An arginine on a helix, with a patch of leucine, isoleucine and phenylalanine side chains beside it, marks this site on Integrator complex subunit 15 (IntS15) of Drosophila melanogaster. The binder is a nanobody. All structures here, and all judgments of whether binding rises, falls or holds, are computed rather than measured.

Target: MSMSIDSNKLLLRKGDMKLDNYPTCAVEALTRLETLIASRNKQNMVMQIISEFIFLERTPKDGDVRKSQALPISQMNLFQEFQLIIALIEYFSRPGRDATRNAIFLSLFGSHLTPQRSKLLSRLISTAVSGSVAPLLSSAGTWMQQVGCKTPLSLEVAQNIVSDFISYSRKTPEQLKQLPMVGPHFAANFMVAVADLYLNEQRSPTLNPPPDALLDTITEWMMENPTLCQASQQPLVLPAGAIAMPFTTPLAGLLRWVVLAPLVSNRSAYSNLHLSLLRALQQLVSSGESTALPSQDLMQIVKSLQSYCARLAESKTDPQADAAYQKCMERFAQAVQIALSSNCITNQIQLLCLLESLPPHKLMKIVIEAHKK

Starting nanobody: EVQLVESGGGLVQAGGSLRLFCAASGFTFSDYAMAWLRQAPGKRREWVALISEGGSTYYAKSVKDRFTISRDNAKNTVSLQMNSLKPEDTAIYFCAKDFMDYFRKLDYWGQGTQVTVSS

Co-folded model of the target and the binder:
């Protein structure tokens, strides 16, 4: 039997970590990082502890083909990955917003990730959604805002949530429906990311609509949570010296969905989403802050409409007679009018010039004329 | 719709054996790891066994060498052969798709299958 003094516990409290005691070494590493993460001159040690004791990585050996370009090599088996996810859920489930824990989350998942770390991050976040783990989702929201909602890693996380909760079910799970209440910052940042994945010619040359259940879920979120789009950009709970990221909301990406949808779909959910987006734009005036619709994002909508009109010209179809184009322009004009009245558009002169390049639409022409004078 | 239906539980004497079954539907079964979990009265749900997409198996220390997880991708089933059962194995056993279901609330889980081991 173990005698009354546990020397391994004493060694672990002094920061002596042992690799062969997984997941205990990962749990002790997380505790050790709490004291190290605040020190700017300890970042190399933090990264080494994370790599060696949390993710069980080694540096490439001399036999490797491109040693200087190689990422650390994972030595985790499936069971150790499972044990790590459990340990991370438990660590990040503690209540409260904690700058130290947010900094640890960013150190674990912030920069260039190995494929194994990317897989673990996606599984961790999906597990937190499934378990309604609000403190972890708060840290994940901070993470997504800090690394950027449209980066490849953030898009991968968003894609995996769609896969885990939408693609294999006819009905949206209650945990995903509750996400705006449980983790509003993460839900808003997820919307920025997932809006970028669909109806976006920069991601796919074919305008691919979102899955029906995802569209229905996002529409319901927007209808039931009028201020949700504002939650995507909050002051971050991070250590002193952190720089606030530029303000970004899901409005531009979701507007692209509703404006371009008539080209590929007749789902009525887009009309409800459009109405909710118009209400969200109107609310930005009353909040008194910030441009939520970068003109660059709106110009991408113009380019997609130009491309569609070019195809109409090849088939000798007049855009003014095309019902889909007219519906796209009606929705776009309504949104642009509200956004201009709400000071929600950056670089509006450039946008107005591009809008004039599109085949005429009655409401859009009125909107352009009203704001050029 | 994802469905996981557990069966095969019952009352057995210590040292005995049971085989649990889980029928899965509503997803591409061969693409996912599968797991068995259990919850004893008054205790937190604990992980029991895991089988990867490729058939690699992993076990909690308390059940290693006594339990065997297996899968049949043609029938969309996962099984748990439980040998040398002990009273501490008494619990409701649940099948899970991946470990993502580990933290789901109890009202999400089905009824599971009760295993009771008498001394």
């Amino acid at each position: 039997m173990s005698m009354s003094i546990d020397s391994n516990k004493l060694l672990l409290r002094k920061g002596d970590m042992k690799l062969d005691n997984y997941p205990t070494c990962a749990v002790e590493a997380l505790t050790r990082l709490e004291t190290l993460i605040a020190s700017r001159n300890k970042q190399n040690m933090v990264m080494q502890i994370i790599s060696e004791f949390i993710f069980l990585e080694r540096t490439p050996k001399d036999g490797d083909v491109r040693k200087s370009q190689a990422l650390p090599i994972s030595q985790m088996n499936l069971f150790q990955e499972f044990q790590l996810i459990i340990a991370l859920i438990e660590y990040f489930s503690r209540p409260g917003r904690d700058a130290t824990r947010n900094a640890i989350f960013l150190s674990l998942f912030g920069s260039h990730l190995t494929p194994q770390r990317s897989k673990l991050l996606s599984r961790l976040i999906s597990t937190a959604v499934s378990g309604s783990v609000a403190p972890l989702l708060s840290s994940a929201g901070t993470w997504m805002q800090q690394v950027g909602c449209k980066t490849p890693l953030s898009l991968e996380v968003a894609q995996n949530i769609v896969s885990d909760f939408i693609s294999y079910s006819r009905k949206t799970p209650e945990q995903l429906k509750q996400l705006p209440m449980v983790g509003p910052h993460f839900a808003a940042n997820f919307m920025v990311a997932v809006a970028d994945l669909y109806l976006n010619e920069q991601r796919s040359p074919t305008l691919n609509p979102p899955p029906d259940a995802l569209l229905d879920t996002i529409t319901e979120w927007m209808m039931e949570n009028p201020t949700l789009c504002q939650a995507s950009q909050q002051p971050l709970v991070l250590p002193a010296g952190a720089i606030a990221m530029p303000f970004t909301t899901p409005l531009a990406g979701l507007l692209r969905w509703v404006v371009l949808a008539p080209l590929v779909s007749n789902r009525s959910a887009y009309s409800n989403l459009h109405l909710s987006l118009l209400r969200a734009l109107q609310q930005l005036v009353s909040s008194g802050e910030s441009t939520a619709l970068p003109s660059q994002d709106l110009m991408q909508i113009v380019k997609s409409l130009q491309s569609y009109c070019a195809r109409l010209a090849e088939s000798k179809t007049d855009p003014q007679a095309d019902a889909a184009y007219q519906k796209c322009m009606e929705r776009f004009a309504q949104a642009v009018q509200i956004a201009l009245s709400s000071n929600c558009i950056t670089n509006q002169i450039q946008l107005l010039c591009l809008l004039e390049s599109l085949p005429p639409h009655k409401l859009m022409k009125i909107v352009i004329e009203a704001h050029k004078k | 719709e994802v469905q996981l239906v557990e069966s095969g539980g019952g009352l057995v004497q210590a040292g005995g054996s049971l085989r649990l079954f889980c029928a899965a539907s509503g997803f591409t079964f061969s693409d996912y790891a599968m797991a068995w979990l259990r919850q004893a009265p008054g205790k937190r749900r604990e992980w029991v066994a895991l089988i990867s997409e490729g058939g690699s198996t992993y076990y909690a220390k308390s059940v290693k060498d006594r339990f065997t997880i297996s899968r049949d991708n043609a029938k969309n089933t996962v099984s748990l052969q439980m040998n040398s059962l002990k009273p501490e194995d008494t619990a409701i056993y649940f099948c899970a798709k991946d470990f993502m279901d580990y933290f789901r609330k109890l009202d999400y889980w089905g009824q599971g299958t009760q295993v009771t081991v008498s001394s």

Numbering is sequential along each chain, not an antibody scheme. Every replacement is in the nanobody, whose binding loops are CDR1, CDR2 and CDR3.

## Round 1: position 99

Changing Phe99 to Tyr in CDR3 gives what is expected to be a far stronger binder. The phenylalanine lies against target Phe82, Ile85 and Arg123. Tyrosine keeps those contacts, reaches target Leu78 and Glu81, and hydrogen-bonds to Glu81 and Arg123. Its ring probably suits the hydrophobic patch while its hydroxyl satisfies the charged rim. This becomes the running best.

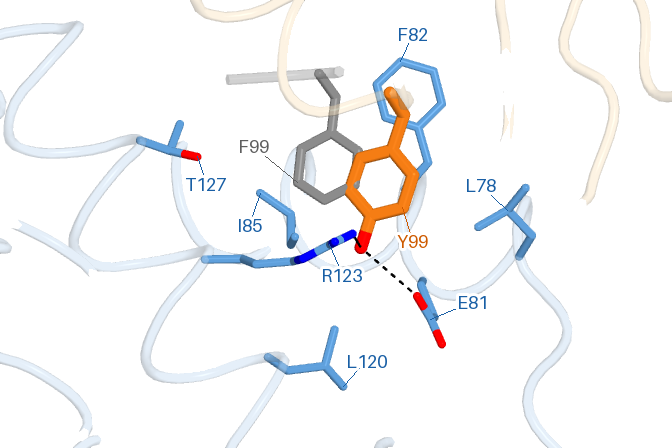
Phe99 to Tyr, with the old side chain gray, the new one orange, and target residues including Glu81, Phe82 and Arg123 blue. These views use one predicted model apiece and draw its polar contacts as dashes; the text follows the consensus of the predictions, so the two can differ.

## Round 2: positions 31 and 56

Asp31 to Ser in CDR1 and Ser56 to His in CDR2 leave predicted binding about the same. Neither position touches the target steadily, before or after, which may explain the tolerance. The pair is not kept.

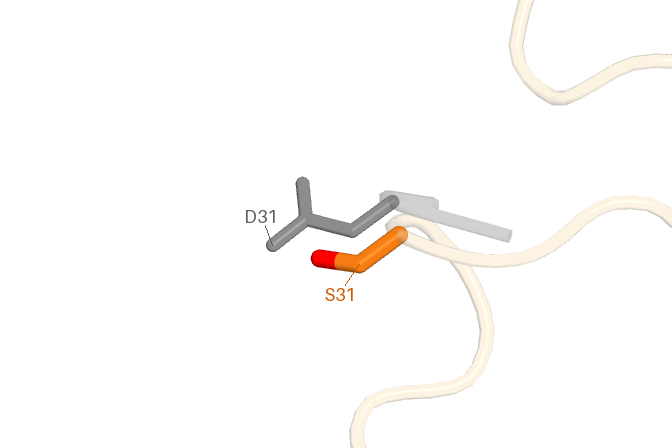
Asp31 to Ser, with no target residue near enough to draw.

## Round 3: positions 31, 105 and 108

Asp31 to Ser, with Lys105 to Tyr and Tyr108 to Ser in CDR3, roughly matches the running best in silico and is set aside. Position 105 loses target Gln175, and position 108 loses target Ser169 and Pro173. The nanobody shifts, and new contacts from its Glu1, Phe27 and Thr28 to target Tyr168 may compensate.

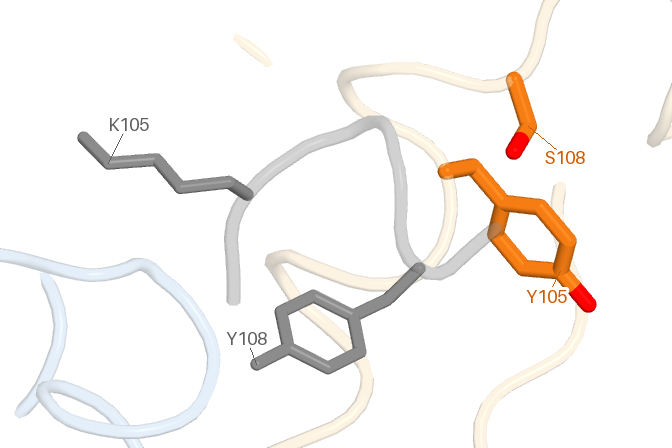
Tyr108 to Ser and Lys105 to Tyr, with the old binder overlaid on the new pose and no target residue in range.

## Round 4: positions 32, 56 and 105

Tyr32 to Asn in CDR1, Ser56 to Tyr and Lys105 to Ala make no appreciable computed difference. Positions 32 and 56 form no lasting target contact. Alanine only grazes target Gln175, where lysine rested, suggesting that this contact contributes little. The running best stands.

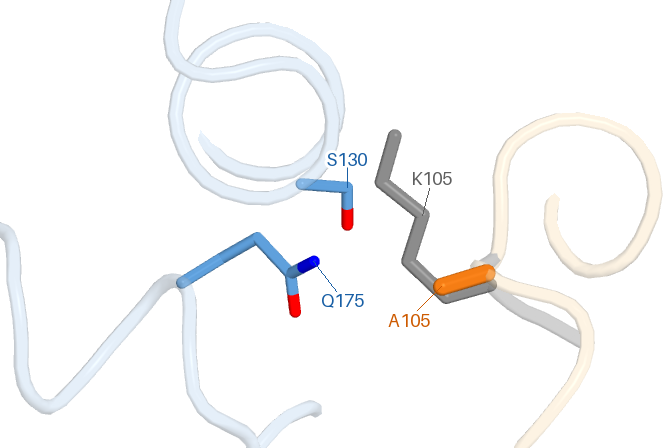
Lys105 to Ala, with target Ser130 and Gln175.

## Round 5: positions 31, 32 and 56

With Asp31 to Ser, Tyr32 to Asn and Ser56 to Tyr, the design slightly outperforms the running best in silico. None of these residues, old or new, engages the target consistently, so the contacts do not explain the gain. All three are carried forward.

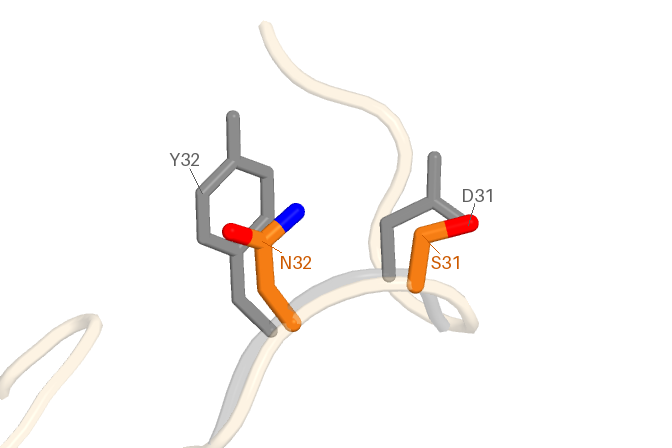
Asp31 to Ser and Tyr32 to Asn, with no target residue close enough to show.

## Round 6: positions 99 and 104

Tyr99 to Phe, paired with Arg104 to Tyr in CDR3, is expected to make a far weaker binder and is dropped. Position 99 loses its hydrogen bonds to target Glu81 and Arg123. Position 104 trades a salt bridge with target Asp164 for a hydrogen bond, and leaves target Tyr168 for Ser126, Thr127 and Ser130 as the pose moves. Round 1 implicates the missing hydroxyl, though the lost charge may also matter.

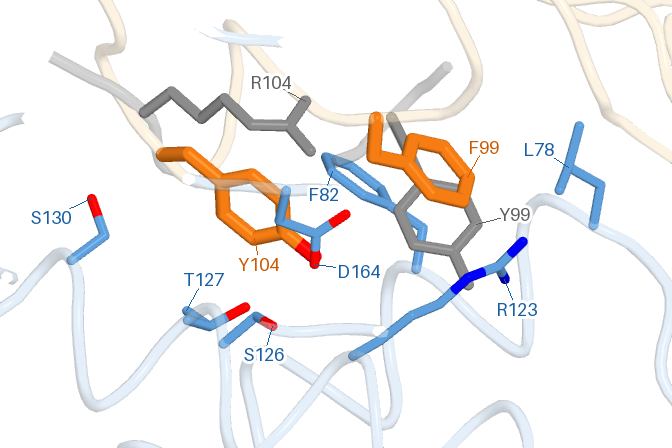
Tyr99 to Phe and Arg104 to Tyr, with target residues including Phe82, Arg123 and Asp164.

## Round 7: position 56

Tyr56 to His alone is about neutral in silico and is not adopted. Neither ring settles against the target, so this position appears permissive.

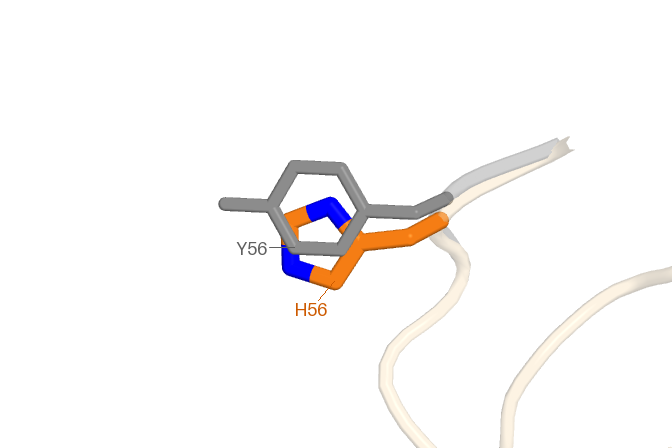
Tyr56 to His, with no target residue within drawing distance.

## Round 8: positions 52, 103 and 104

Ser52 to Arg in CDR2, with Phe103 to Thr and Arg104 to Asn in CDR3, underperforms by a wide margin in silico and is discarded. In the running best, Ser52 skims target Leu78, Phe103 nestles against target Phe82, Ile85, Ile86 and Thr127, and Arg104 pairs with target Asp164. The variant cannot be placed reliably. Losing hydrophobic bulk and a charge pair is a plausible cause, but no replacement can be singled out.

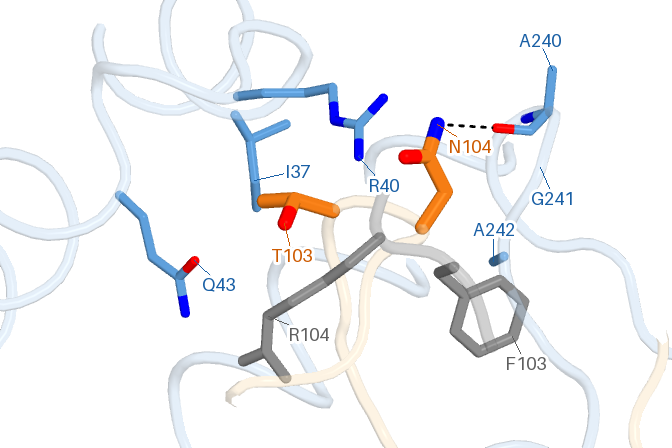
Arg104 to Asn and Phe103 to Thr, with the old binder overlaid on the new pose near target Ile37, Arg40 and Gln43.

## Round 9: positions 56 and 108

Tyr56 to His with Tyr108 to Ser is expected to bind about as well as the running best, which stays. Position 56 remains unengaged. Ser108 gives up the ring's packing against target Tyr168, Ser169 and Pro173 but hydrogen-bonds to target Arg170, perhaps an even exchange.

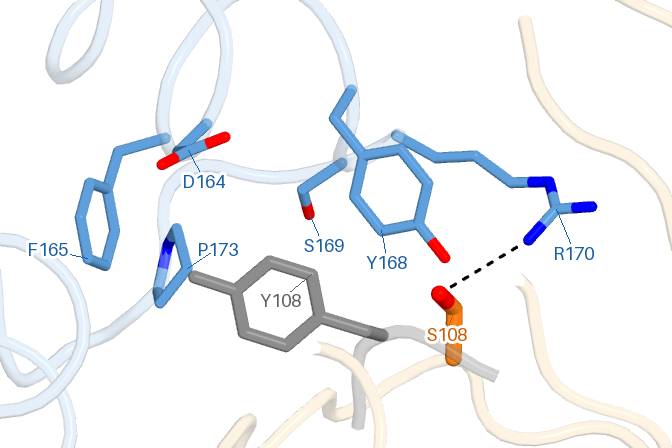
Tyr108 to Ser, with target residues including Tyr168, Arg170 and Pro173.

## Round 10: positions 100, 105 and 108

Met100 to Phe, Lys105 to Gln and Tyr108 to Ser, all in CDR3, together underperform in silico and are not kept. Phe100 retains target Arg123 and adds Asp164, Gln105 gains hydrogen bonds to target Ser130 and Gln175, and Ser108 touches only target Tyr168. These contacts do not readily explain the decline: extra hydrogen bonds need not improve a design.

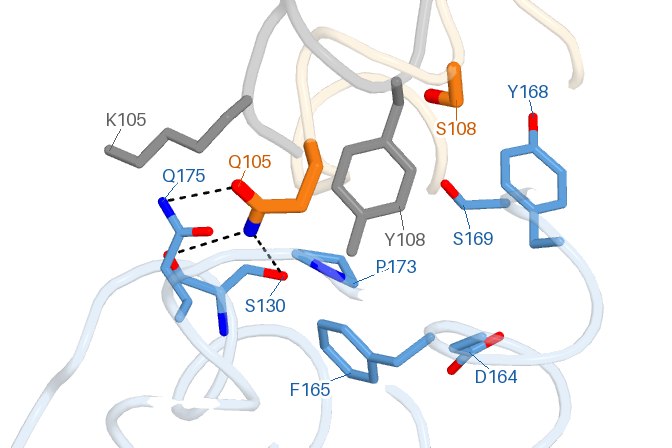
Lys105 to Gln and Tyr108 to Ser, with target residues including Ser130, Tyr168 and Gln175.

## Round 11: positions 52, 105 and 108

Ser52 to Asp, Lys105 to Ser and Tyr108 to Ser are expected to yield a slightly stronger binder, the new running best. Asp52 sits more fully against target Leu78, while the new serines largely withdraw from the target. The nanobody's Val2 gains a backbone-to-backbone hydrogen bond with target Tyr168. Either gain may help, though that bond also appears in round 4 without a net benefit.

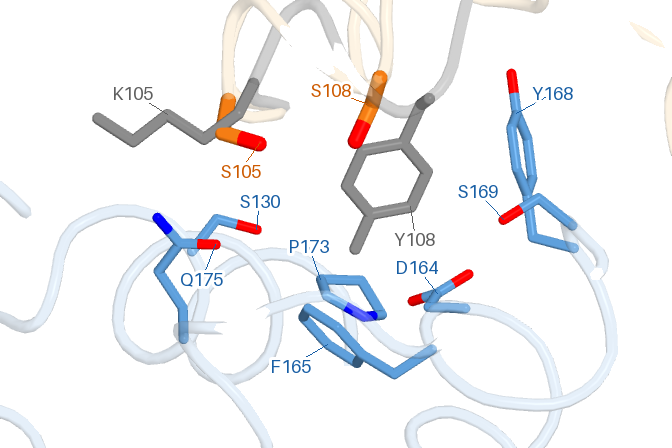
Tyr108 to Ser and Lys105 to Ser, with target residues including Tyr168, Pro173 and Gln175.

## Round 12: positions 33, 52 and 105

Ala33 to Tyr in CDR1, with the reversions Asp52 to Ser and Ser105 to Lys, heavily underperforms in silico and is dropped. Ala33 and Asp52 both rest on target Leu78 in the running best, whereas the variant has no dependable placement. Since the reversions undo only part of a slightly favorable step, a poor fit of tyrosine beside Leu78 is the likelier cause.

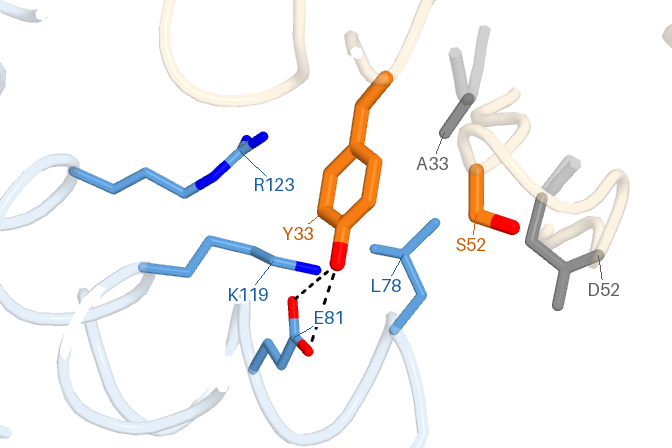
Ala33 to Tyr and Asp52 to Ser, with target Leu78, Glu81, Lys119 and Arg123.

## Round 13: positions 33, 52 and 105 again

Ala33 to Ser, again with Asp52 to Ser and Ser105 to Lys, is expected to give a weaker binder, so the running best holds. Positions 33 and 52 still meet target Leu78 and Lys105 regains target Gln175, but the nanobody's Val2 loses its backbone bond to target Tyr168. Only position 33 differs from round 12, so serine is better tolerated there than tyrosine, though it may suit a leucine neighbor less than alanine does.

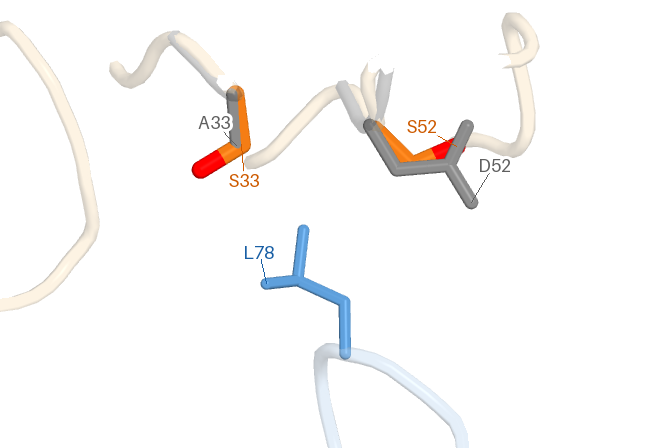
Ala33 to Ser and Asp52 to Ser, with target Leu78.

## Round 14: positions 33 and 99

Ala33 to Phe with Tyr99 to Val underperforms in silico and is set aside. Phe33 keeps target Leu78 and adds Phe82 in a shifted pose. Val99 retains only target Phe82 and Ile85, and its side chain cannot hydrogen-bond to Glu81 or Arg123. That loss probably contributes, although neither replacement is tested alone.

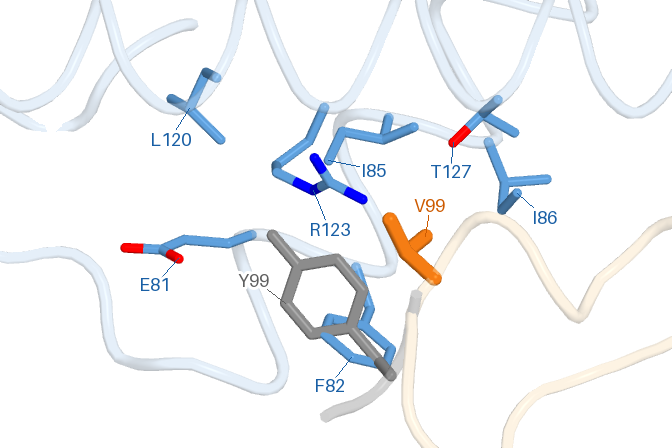
Tyr99 to Val, with target residues including Glu81, Phe82, Ile85 and Arg123.

## What the predictions favor

The overall best comes from round 11 and is expected to be a far stronger binder than the start. It carries Ser31, Asn32, Asp52, Tyr56, Tyr99, Ser105 and Ser108.

Final nanobody: EVQLVESGGGLVQAGGSLRLFCAASGFTFSSNAMAWLRQAPGKRREWVALIDEGGYTYYAKSVKDRFTISRDNAKNTVSLQMNSLKPEDTAIYFCAKDYMDYFRSLDSWGQGTQVTVSS

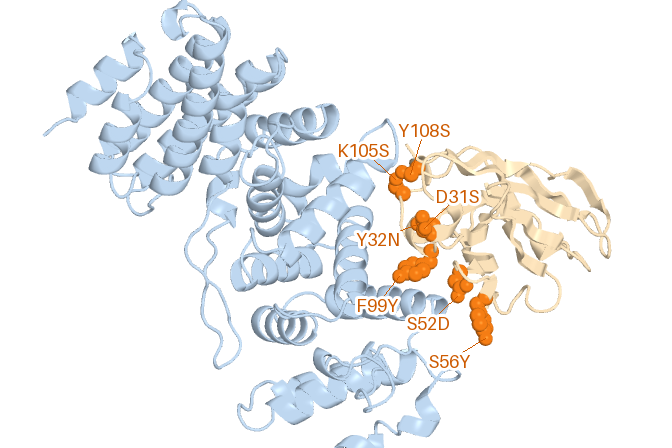
The final complex, with the target pale blue, the binder pale orange and side chains that differ from the start as orange spheres.

Above all, the predictions favor tyrosine at binder position 99, offering a ring to target Phe82 and Ile85 and a hydroxyl to Glu81 and Arg123. Around it, the best design keeps an aromatic Phe103 on the hydrophobic patch, an acidic Asp98 opposite target Arg123, and a basic Arg104 opposite target Asp164. The binder's Trp47, Leu50 and Tyr58 cover target Phe79, while its Glu1 and Val2 meet target Arg170 and Tyr168, respectively.

Binder positions 31, 32, 56, 105 and 108 are more forgiving, and the slight preference for Asp52, Ser105 and Ser108 is seen only in combination. The predictions favor leaving a small alanine at 33 and avoiding loss of the hydroxyl at 99. They also disfavor the combinations that replace Met100, Phe103 or Arg104.